Interviewer: Which surface of the target does the binder cover?

Designer: A patch where helices meet strands on a putative quinol monooxygenase from Bacillaceae. The binder, a nanobody, reaches it mainly through CDR3, with help from CDR1. The structures and binding effects, however plausible, are computed rather than measured.

Interviewer: The target is: MKYGLYGKLVAAEGKRTQLAEIMTNVASFMNEVEGCELYIVNQTDEEPDAICVFEVWKDAEAHQSSLSLETTRNLIAQAKPILEDVQRIHTLETVAGKGIN

The starting nanobody, numbered sequentially, is: QVKLEESGGGLVQAGGSLRLSCAASERRLSKLAMAWFRQAPGAEREFVAVIDYDGISTYYADSVKGRFTISRDNAKVTVYLQMNNLKREDTAVYFCAVDMWRGRSPDEEYYLYWGQGTQVTVSS

Folding the sequences together gives this model.
């Protein structure tokens, strides 16, 4: 059963561009992470400090395992000093989608 | 603003029990994993236990398995730590924390929000 996540990272004032650069690197590394099927990083003018992330994983265990990778830990450490908030909006059971297997 | 308020610490004799509570200020934190860490004098902060938002998925440090139980009440946005058969080694400041990444990590780097801590002292 595919495991979907939709969440929001809120940058400290004036830091969204820096956060977006870090998250771009996260998305790039996800190409090498087994079990990550989709990792999309978004921003919107409607929320000038927010980065919105949509993820699809093979299962919840694949997502949990990715959090123990040294690369993941290092990217989180880079983001943490410029984060104001992290919001989990939804945990999802992904039923279907174009662009995923 | 997110606030985490720990309570229930104090002085207890070895072999005794304490129950710690940590209340979160915002309802949305009920959707995230919540954890306890501790720091003894002169030591680095160490992981104790974590519970996921479902109230079921848990993970414990080896040093506390079988003696400590983490639980949560999502209606109150509160996490608890029941500490039984306490030992002098359990003496520490205990911190509540909230995981940022929808995981159940023992690594403190994954936690954005922290309480100020509550002292637990285990005497002979």
């Amino acid at each position: 059963m595919k495991y979907g996540l939709y969440g929001k990272l809120v940058a400290a004032e004036g830091k969204r561009t820096q956060l977006a650069e870090i998250m771009t690197n996260v998305a790039s590394f996800m190409n090498e992470v087994e079990g990550c099927e989709l990792y999309i990083v978004n921003q919107t003018d409607e929320e000038p400090d927010a980065i919105c992330v949509f993820e699809v994983w093979k299962d919840a265990e694949a997502h949990q395992s990715s959090l123990s990778l040294e690369t993941t830990r290092n990217l989180i450490a880079q983001a943490k000093p410029i984060l104001e908030d992290v919001q989990r909006i939804h945990t999802l059971e992904t039923v279907a989608g174009k662009g995923i297997n | 603003q997110v606030k985490l308020e720990e309570s229930g610490g104090g002085l207890v004799q070895a072999g005794g029990s304490l129950r710690l509570s940590c209340a979160a200020s915002e309802r949305r934190l009920s959707k995230l994993a919540m954890a306890w860490f501790r720091q003894a004098p002169g030591a680095e902060r160490e992981f104790v236990a974590v519970i996921d938002y479902d109230g079921i998925s848990t993970y414990y440090a080896d040093s506390v398995k079988g003696r400590f139980t983490i639980s949560r009440d999502n209606a109150k946005v509160t996490v608890y730590l029941q500490m039984n058969n306490l030992k002098r080694e359990d003496t520490a400041v205990y911190f509540c924390a909230v995981d940022m990444w929808r995981g159940r990590s023992p690594d403190e780097e994954y936690y954005l929000y922290w309480g100020q801590g509550t002292q637990v002292t285990v005497s002979s």

Round one is K31R+Y113F. In CDR1, K31's backbone hydrogen-bonds to target R88; in CDR3, Y113 rests on target D85 and bonds to D85 and V86. Is predicted binding increased, decreased or unchanged?

Designer: Increased, so this becomes the incumbent, the design to beat. R31 has no steady contact, and F113 keeps only the D85 packing. Binder W101 and L112 gain target V86 and L83 respectively, perhaps outweighing the lost bonds.

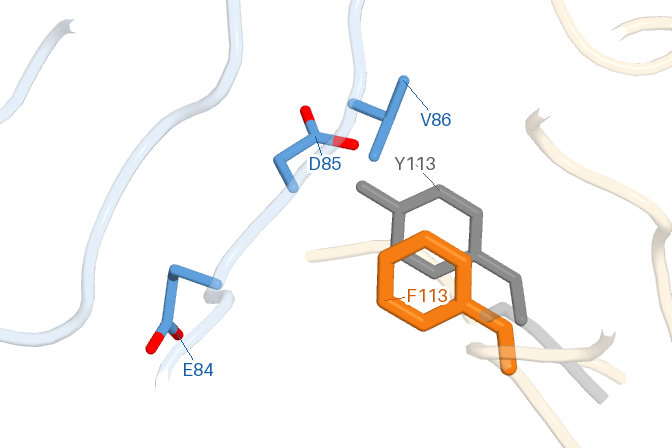
Y113F beside target E84, D85 and V86, with the old side chain gray, the new orange and the target blue. Each close-up shows one of several predicted models, with close polar atoms joined by dashes; some don't hold up in repeat predictions, and the text doesn't count them.

Interviewer: L112V+F113G changes two CDR3 residues lying against target D85, with L112 also on L83. Is complex formation predicted to be favoured or disfavoured?

Designer: Strongly disfavoured. No reliable binding arrangement emerges. Shrinking both side chains probably removes too much packing surface.

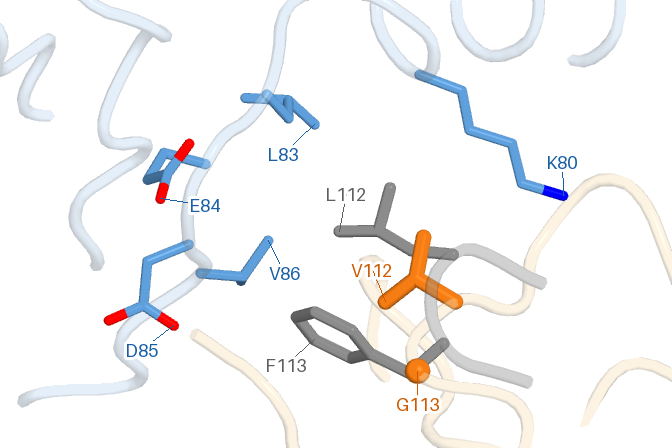
L112V+F113G near target K80, L83, D85 and V86.

Interviewer: In CDR3, M100 contacts target V86, and F113 contacts D85. Would M100R+F113Y be expected to raise or lower binding?

Designer: Lower it sharply, most likely; the complex cannot be modelled with confidence. Y113 was accommodated at the start, so suspicion falls on R100, a charge beside hydrophobic target residues.

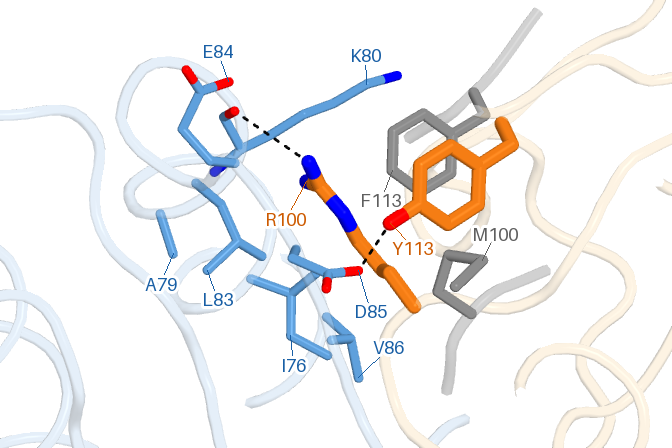
M100R+F113Y near target I76, K80, L83, D85 and V86.

Interviewer: Next is E109Y+L112M+F113K. CDR3's E109 lies against target R73 and A77, its backbone bonding to K80; the other two cover L83 and D85. How do you classify predicted binding?

Designer: Decreased. M112 spreads across target L83 to V86, but Y109 keeps only the backbone bond and K113 merely grazes E84 and D85. The lost packing may outweigh methionine's reach.

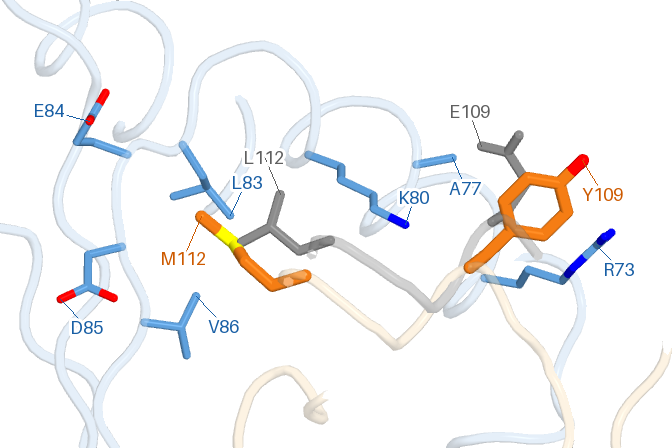
L112M and E109Y near target R73, A77, L83 and D85.

Interviewer: CDR3's W101 nestles against target L9, I76, L83 and V86, and E109 against R73 and A77. Do the predictions favour complex formation with W101L+E109D?

Designer: They disfavour it. L101 reaches only target L67 and I76, and D109 retains just its K80 backbone bond. Both side chains seem too small to fill the vacated space.

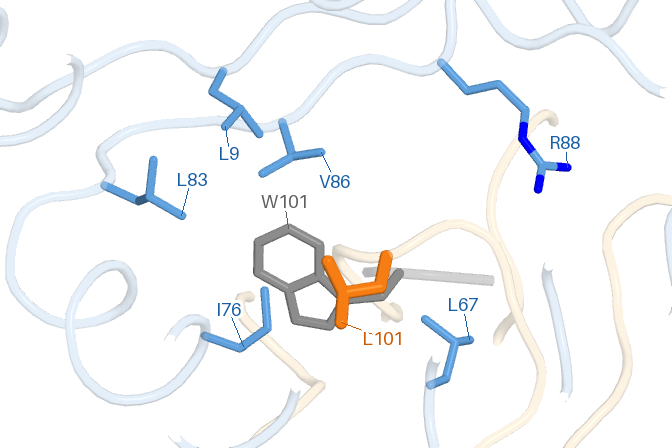
W101L among target L9, L67, I76, L83 and V86.

Interviewer: In CDR3, R102 leans on target R88, and Y111's backbone bonds to K80. Should R102N+Y111F raise or lower binding?

Designer: Lower it, by prediction. F111 keeps the bond, while N102 only skims target Y3, Q64, L67 and R88. Removing a positive charge beside R88 is apparently not enough when packing goes too.

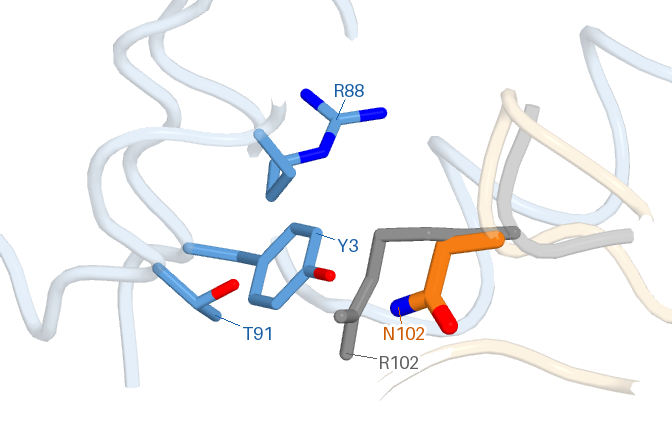
R102N near target Y3, R88 and T91.

Interviewer: Now L29F+R102W+P106K. R102 leans on target R88; L29 in CDR1 and P106 in CDR3 have no lasting contacts. What is the predicted effect on binding?

Designer: Increased, giving a new incumbent. W102 packs against target L5, G7, K8, L9, V53, V86, Q87 and R88, with hydrogen bonds to Q87's backbone and from its own backbone to R88. F29 and K106 stay unengaged. A large, neutral ring filling a hollow on the strands is the likely explanation, though it is not tested alone.

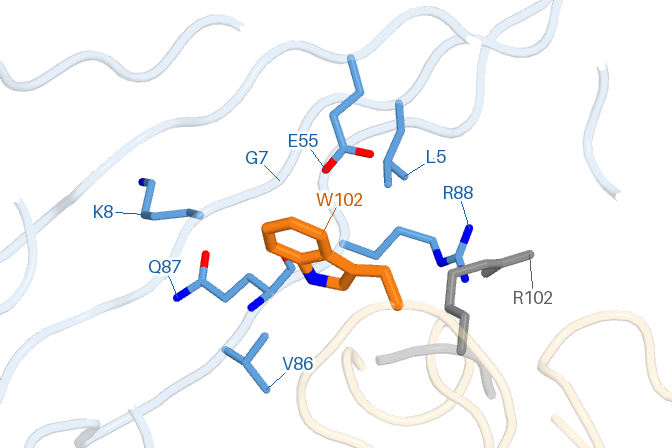
R102W among target L5, G7, K8, V86, Q87 and R88.

Interviewer: CDR1's R28 forms a salt bridge with target D85, bonds to V86's backbone and touches Q87. CDR2's Y59 brushes Q64. Is the modelled complex favoured by R28N+Y59F?

Designer: Favoured, and both are carried forward. N28 gives up the salt bridge, keeps target Q87 and bonds to R88's backbone; F59 has no steady contact. A short amide may suit this strand edge, though the contacts don't settle why.

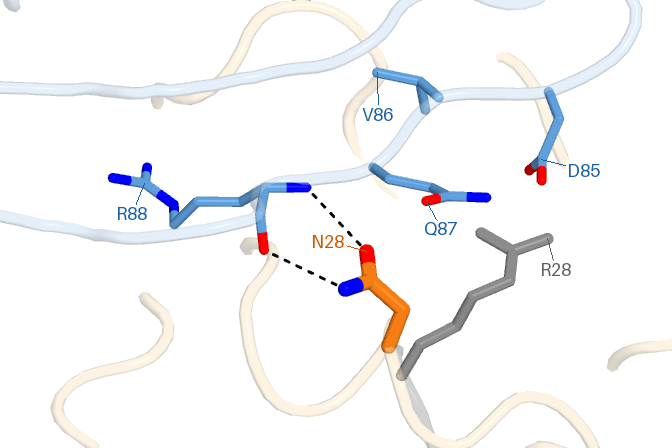
R28N beside target D85, V86, Q87 and R88.

Interviewer: In CDR3, R104 rests on target Q64 and bonds to it through the backbone, while D107 pairs with R73. Which way would R104K+D107E be expected to move binding?

Designer: Down, most likely. The bond and salt bridge survive, but K104 no longer packs on target Q64, and binder E109 leaves R73 and A77. Preserving charge seemingly doesn't preserve fit.

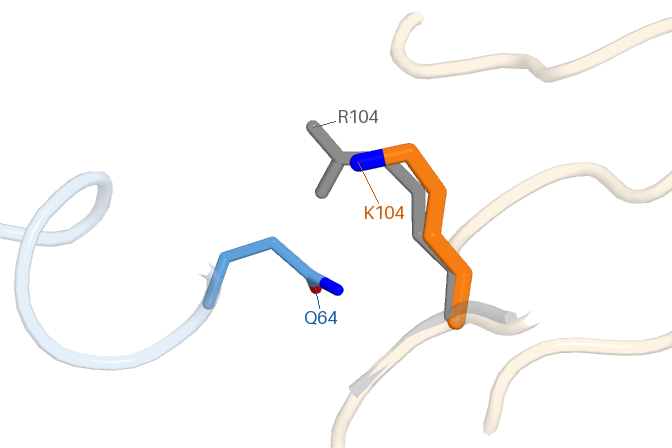
R104K beside target Q64.

Interviewer: Then D99S+E108R, in CDR3. D99 grazes target V86, and E108's backbone bonds to K80. Is predicted binding increased, decreased or unchanged?

Designer: Decreased. Both contacts persist, so they explain little. Trading two acids for serine and arginine may be unwelcome near the target's positive R73 and K80.

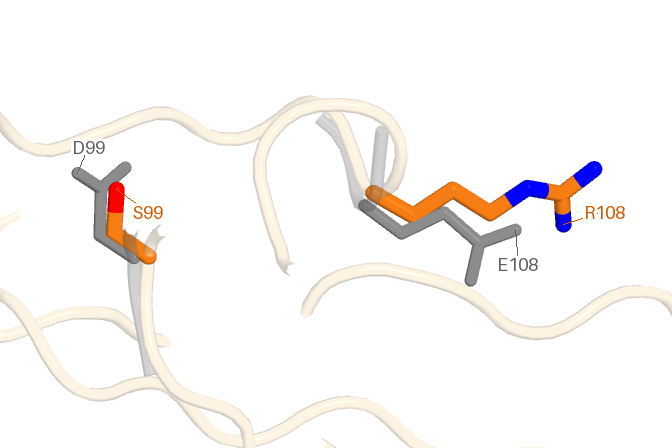
E108R and D99S, with no target residue close enough to draw.

Interviewer: CDR2's Y53 lies against target R88 and T91, and D107 pairs with R73. Is complex formation predicted to be favoured by Y53W+D107Y?

Designer: Disfavoured. W53 loses target T91, and Y107 swaps its salt bridge for packing on S68 and R73. Binder E109 takes over that bridge, but N28 and R31 lose their bonds to target R88, which may be the cost.

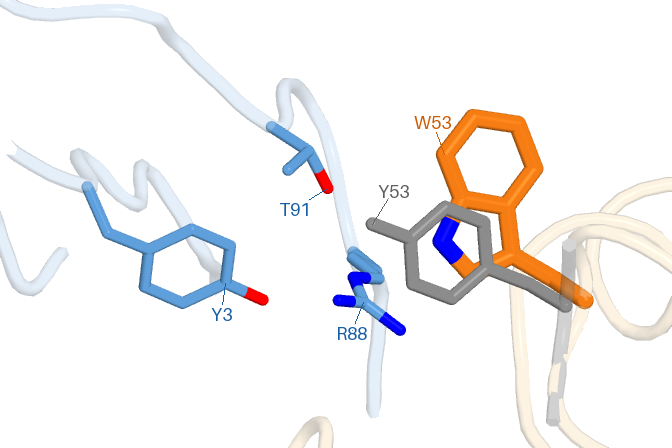
Y53W near target Y3, R88 and T91.

Interviewer: Consider L32I+Y110H+F113I. CDR1's L32 brushes target V86 and R88. CDR3's Y110 packs against L67, R73 and I76 and bonds to L67's backbone. F113 covers D85. Higher or lower expected binding?

Designer: Much lower. H110 keeps the bond but loses target R73, I113 scarcely reaches D85, and I32 remains marginal. Losing two broad rings plausibly weakens packing on both helix and strand.

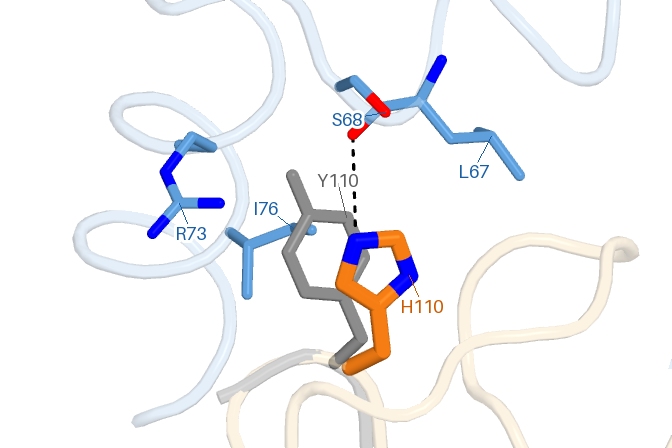
Y110H beside target L67, S68, R73 and I76.

Interviewer: M100 now sits against target I76, K80 and L83, and L112 against L83 and D85. How do you classify predicted binding for M100L+L112Y?

Designer: Decreased. L100 adds target V86, while Y112 bonds to L83's backbone and trades D85 for E84. The contacts offer no clear reason.

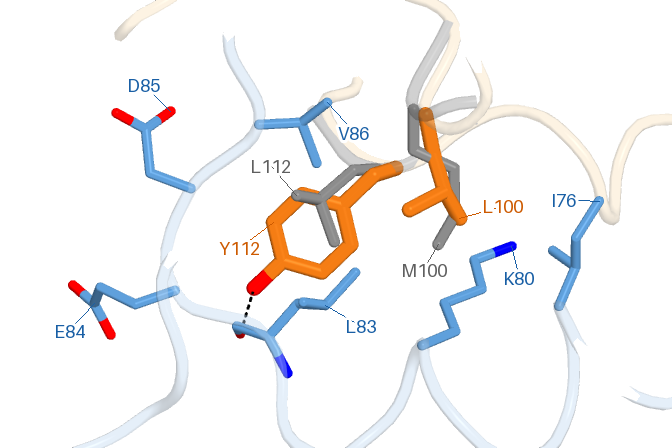
M100L+L112Y near target I76, K80, L83, E84 and D85.

Interviewer: N28 holds target Q87 and R88's backbone, and Y53 covers R88 and T91. Do the predictions favour the complex with N28Y+Y53A?

Designer: They disfavour it. Y28 engages target D85 and Q87 but drops the R88 bond, and A53 makes no steady contact. The weaker hold around R88 probably matters.

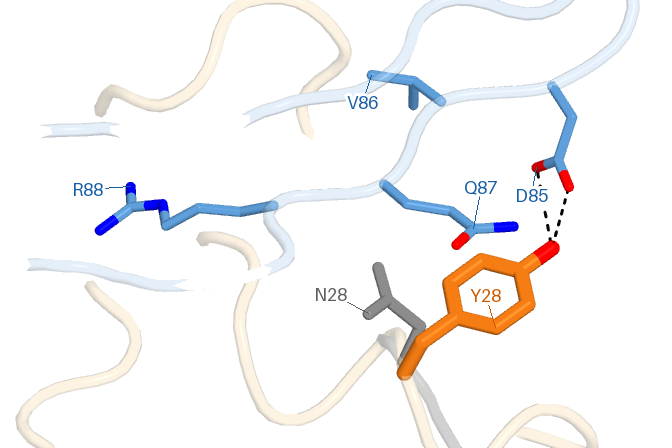
N28Y beside target D85, V86, Q87 and R88.

Interviewer: L32 grazes target V86 and R88; Y110 bonds to L67 and packs there and on R73 and I76. Would L32N+Y110F be expected to raise or lower binding?

Designer: Lower it greatly, most likely. F110 keeps the packing but lacks the hydroxyl for the bond. N32 only brushes target V86, and binder N28 loses its contacts, so either replacement could be responsible.

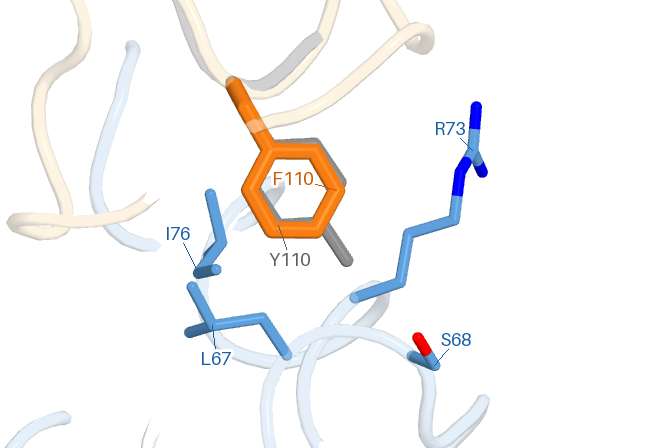
Y110F beside target L67, S68, R73 and I76.

Interviewer: Y53S+Y110M replaces the tyrosine on target R88 and T91 and the one on L67, R73 and I76. What is the predicted effect on binding?

Designer: Greatly decreased. S53 bonds to target R88 without packing, and M110 loses both R73 and the L67 bond. New salt bridges elsewhere apparently cannot make up for two rings.

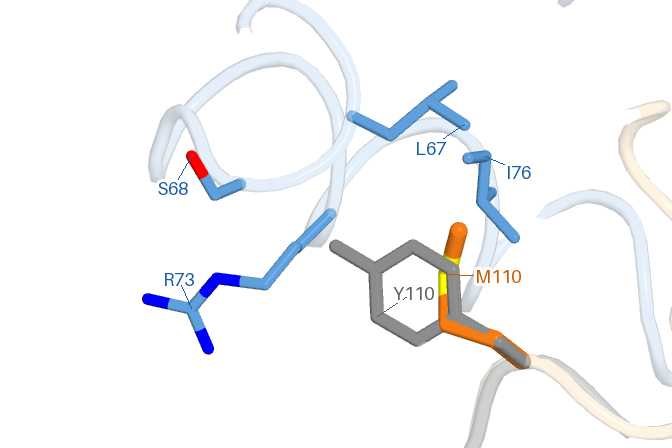
Y110M beside target L67, S68, R73 and I76.

Interviewer: Y53 covers target R88 and T91, CDR3's G103 skims Q64, L67 and R88, and D107 pairs with R73. Is the modelled complex favoured by Y53P+G103N+D107E?

Designer: Strongly disfavoured. N103 bonds to target Q64 and touches L67, and E107 keeps the bridge, but P53 disengages. Binder M100 and W101 lose target I76 and L9 respectively, suggesting a displaced loop.

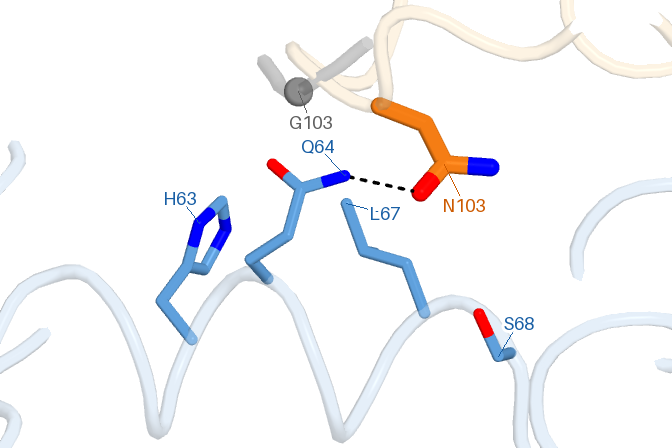
G103N near target H63, Q64, L67 and S68.

Interviewer: L32 lightly touches target V86 and R88, while E109 engages R73, A77 and K80. Should L32W+E109D raise or lower binding?

Designer: Lower it substantially, by prediction. W32 finds no stable contact, and D109 just grazes target I76 and K80. Aspartate again looks too short, and tryptophan may disturb CDR1, where N28 and R31 lose their bonds to target R88.

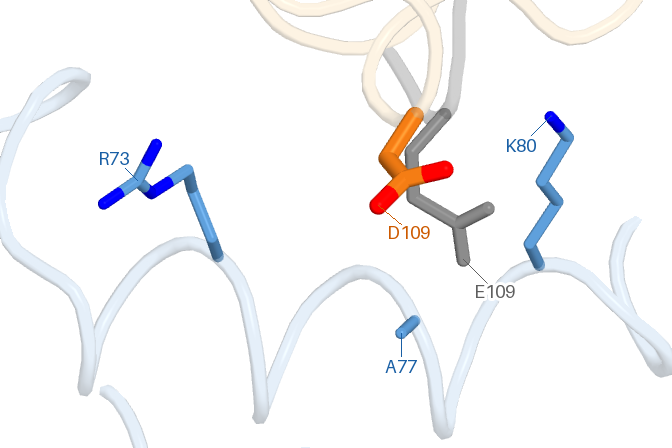
E109D near target R73, A77 and K80.

Interviewer: G103 skims target Q64, L67 and R88, R104 holds Q64, and Y111's backbone bonds to K80. How do you classify predicted binding for G103Y+R104H+Y111S?

Designer: Greatly decreased, with no trustworthy model of the complex. Tyrosine may not fit where glycine sat, but the three effects cannot be separated.

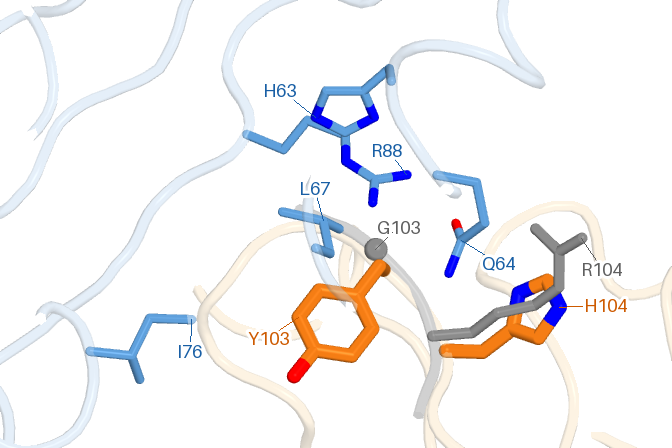
G103Y and R104H near target H63, Q64, L67, I76 and R88.

Interviewer: Which design comes out best overall?

Designer: The one carrying R28N+L29F+K31R+Y59F+R102W+P106K+Y113F. Its interface is confidently modelled, and its predicted binding is far better than the start's.

Its sequence is: QVKLEESGGGLVQAGGSLRLSCAASERNFSRLAMAWFRQAPGAEREFVAVIDYDGISTFYADSVKGRFTISRDNAKVTVYLQMNNLKREDTAVYFCAVDMWWGRSKDEEYYLFWGQGTQVTVSS

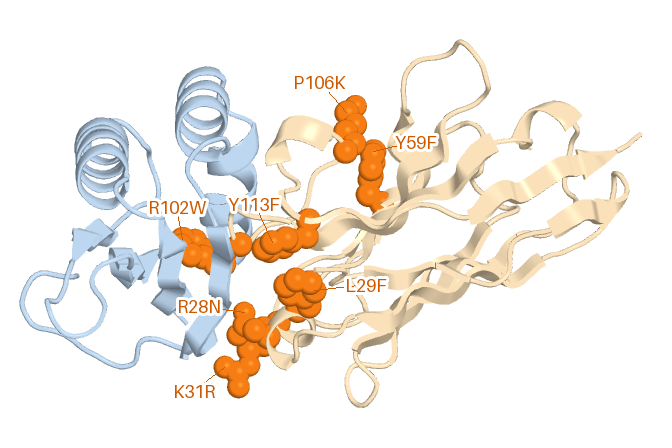
The final complex, with the target pale blue, the binder pale orange and changed side chains as orange spheres.

Interviewer: What does this target want from a binder?

Designer: The predictions favour large hydrophobic side chains in CDR3: W102 on the target's strands, W101 against its L9, M23, L67, I76 and A79, and M100 against its I76, K80 and L83. Binder L112 and F113 cover target L83 and D85. Y110 supplies both a ring and a hydroxyl at target L67.

Around these, they favour D107 pairing with target R73, the longer E109 reaching R73 and A77, R104 on Q64, and backbone bonds from binder positions 108, 109 and 111 to K80. Binder N28, R31 and Y53 gather around target R88.

Although the replacements all come in combination, the predictions argue against shrinking the large side chains, putting a charge at binder position 100, enlarging G103, or replacing L32, Y53 or Y110. Extra salt bridges are no sure substitute for close packing.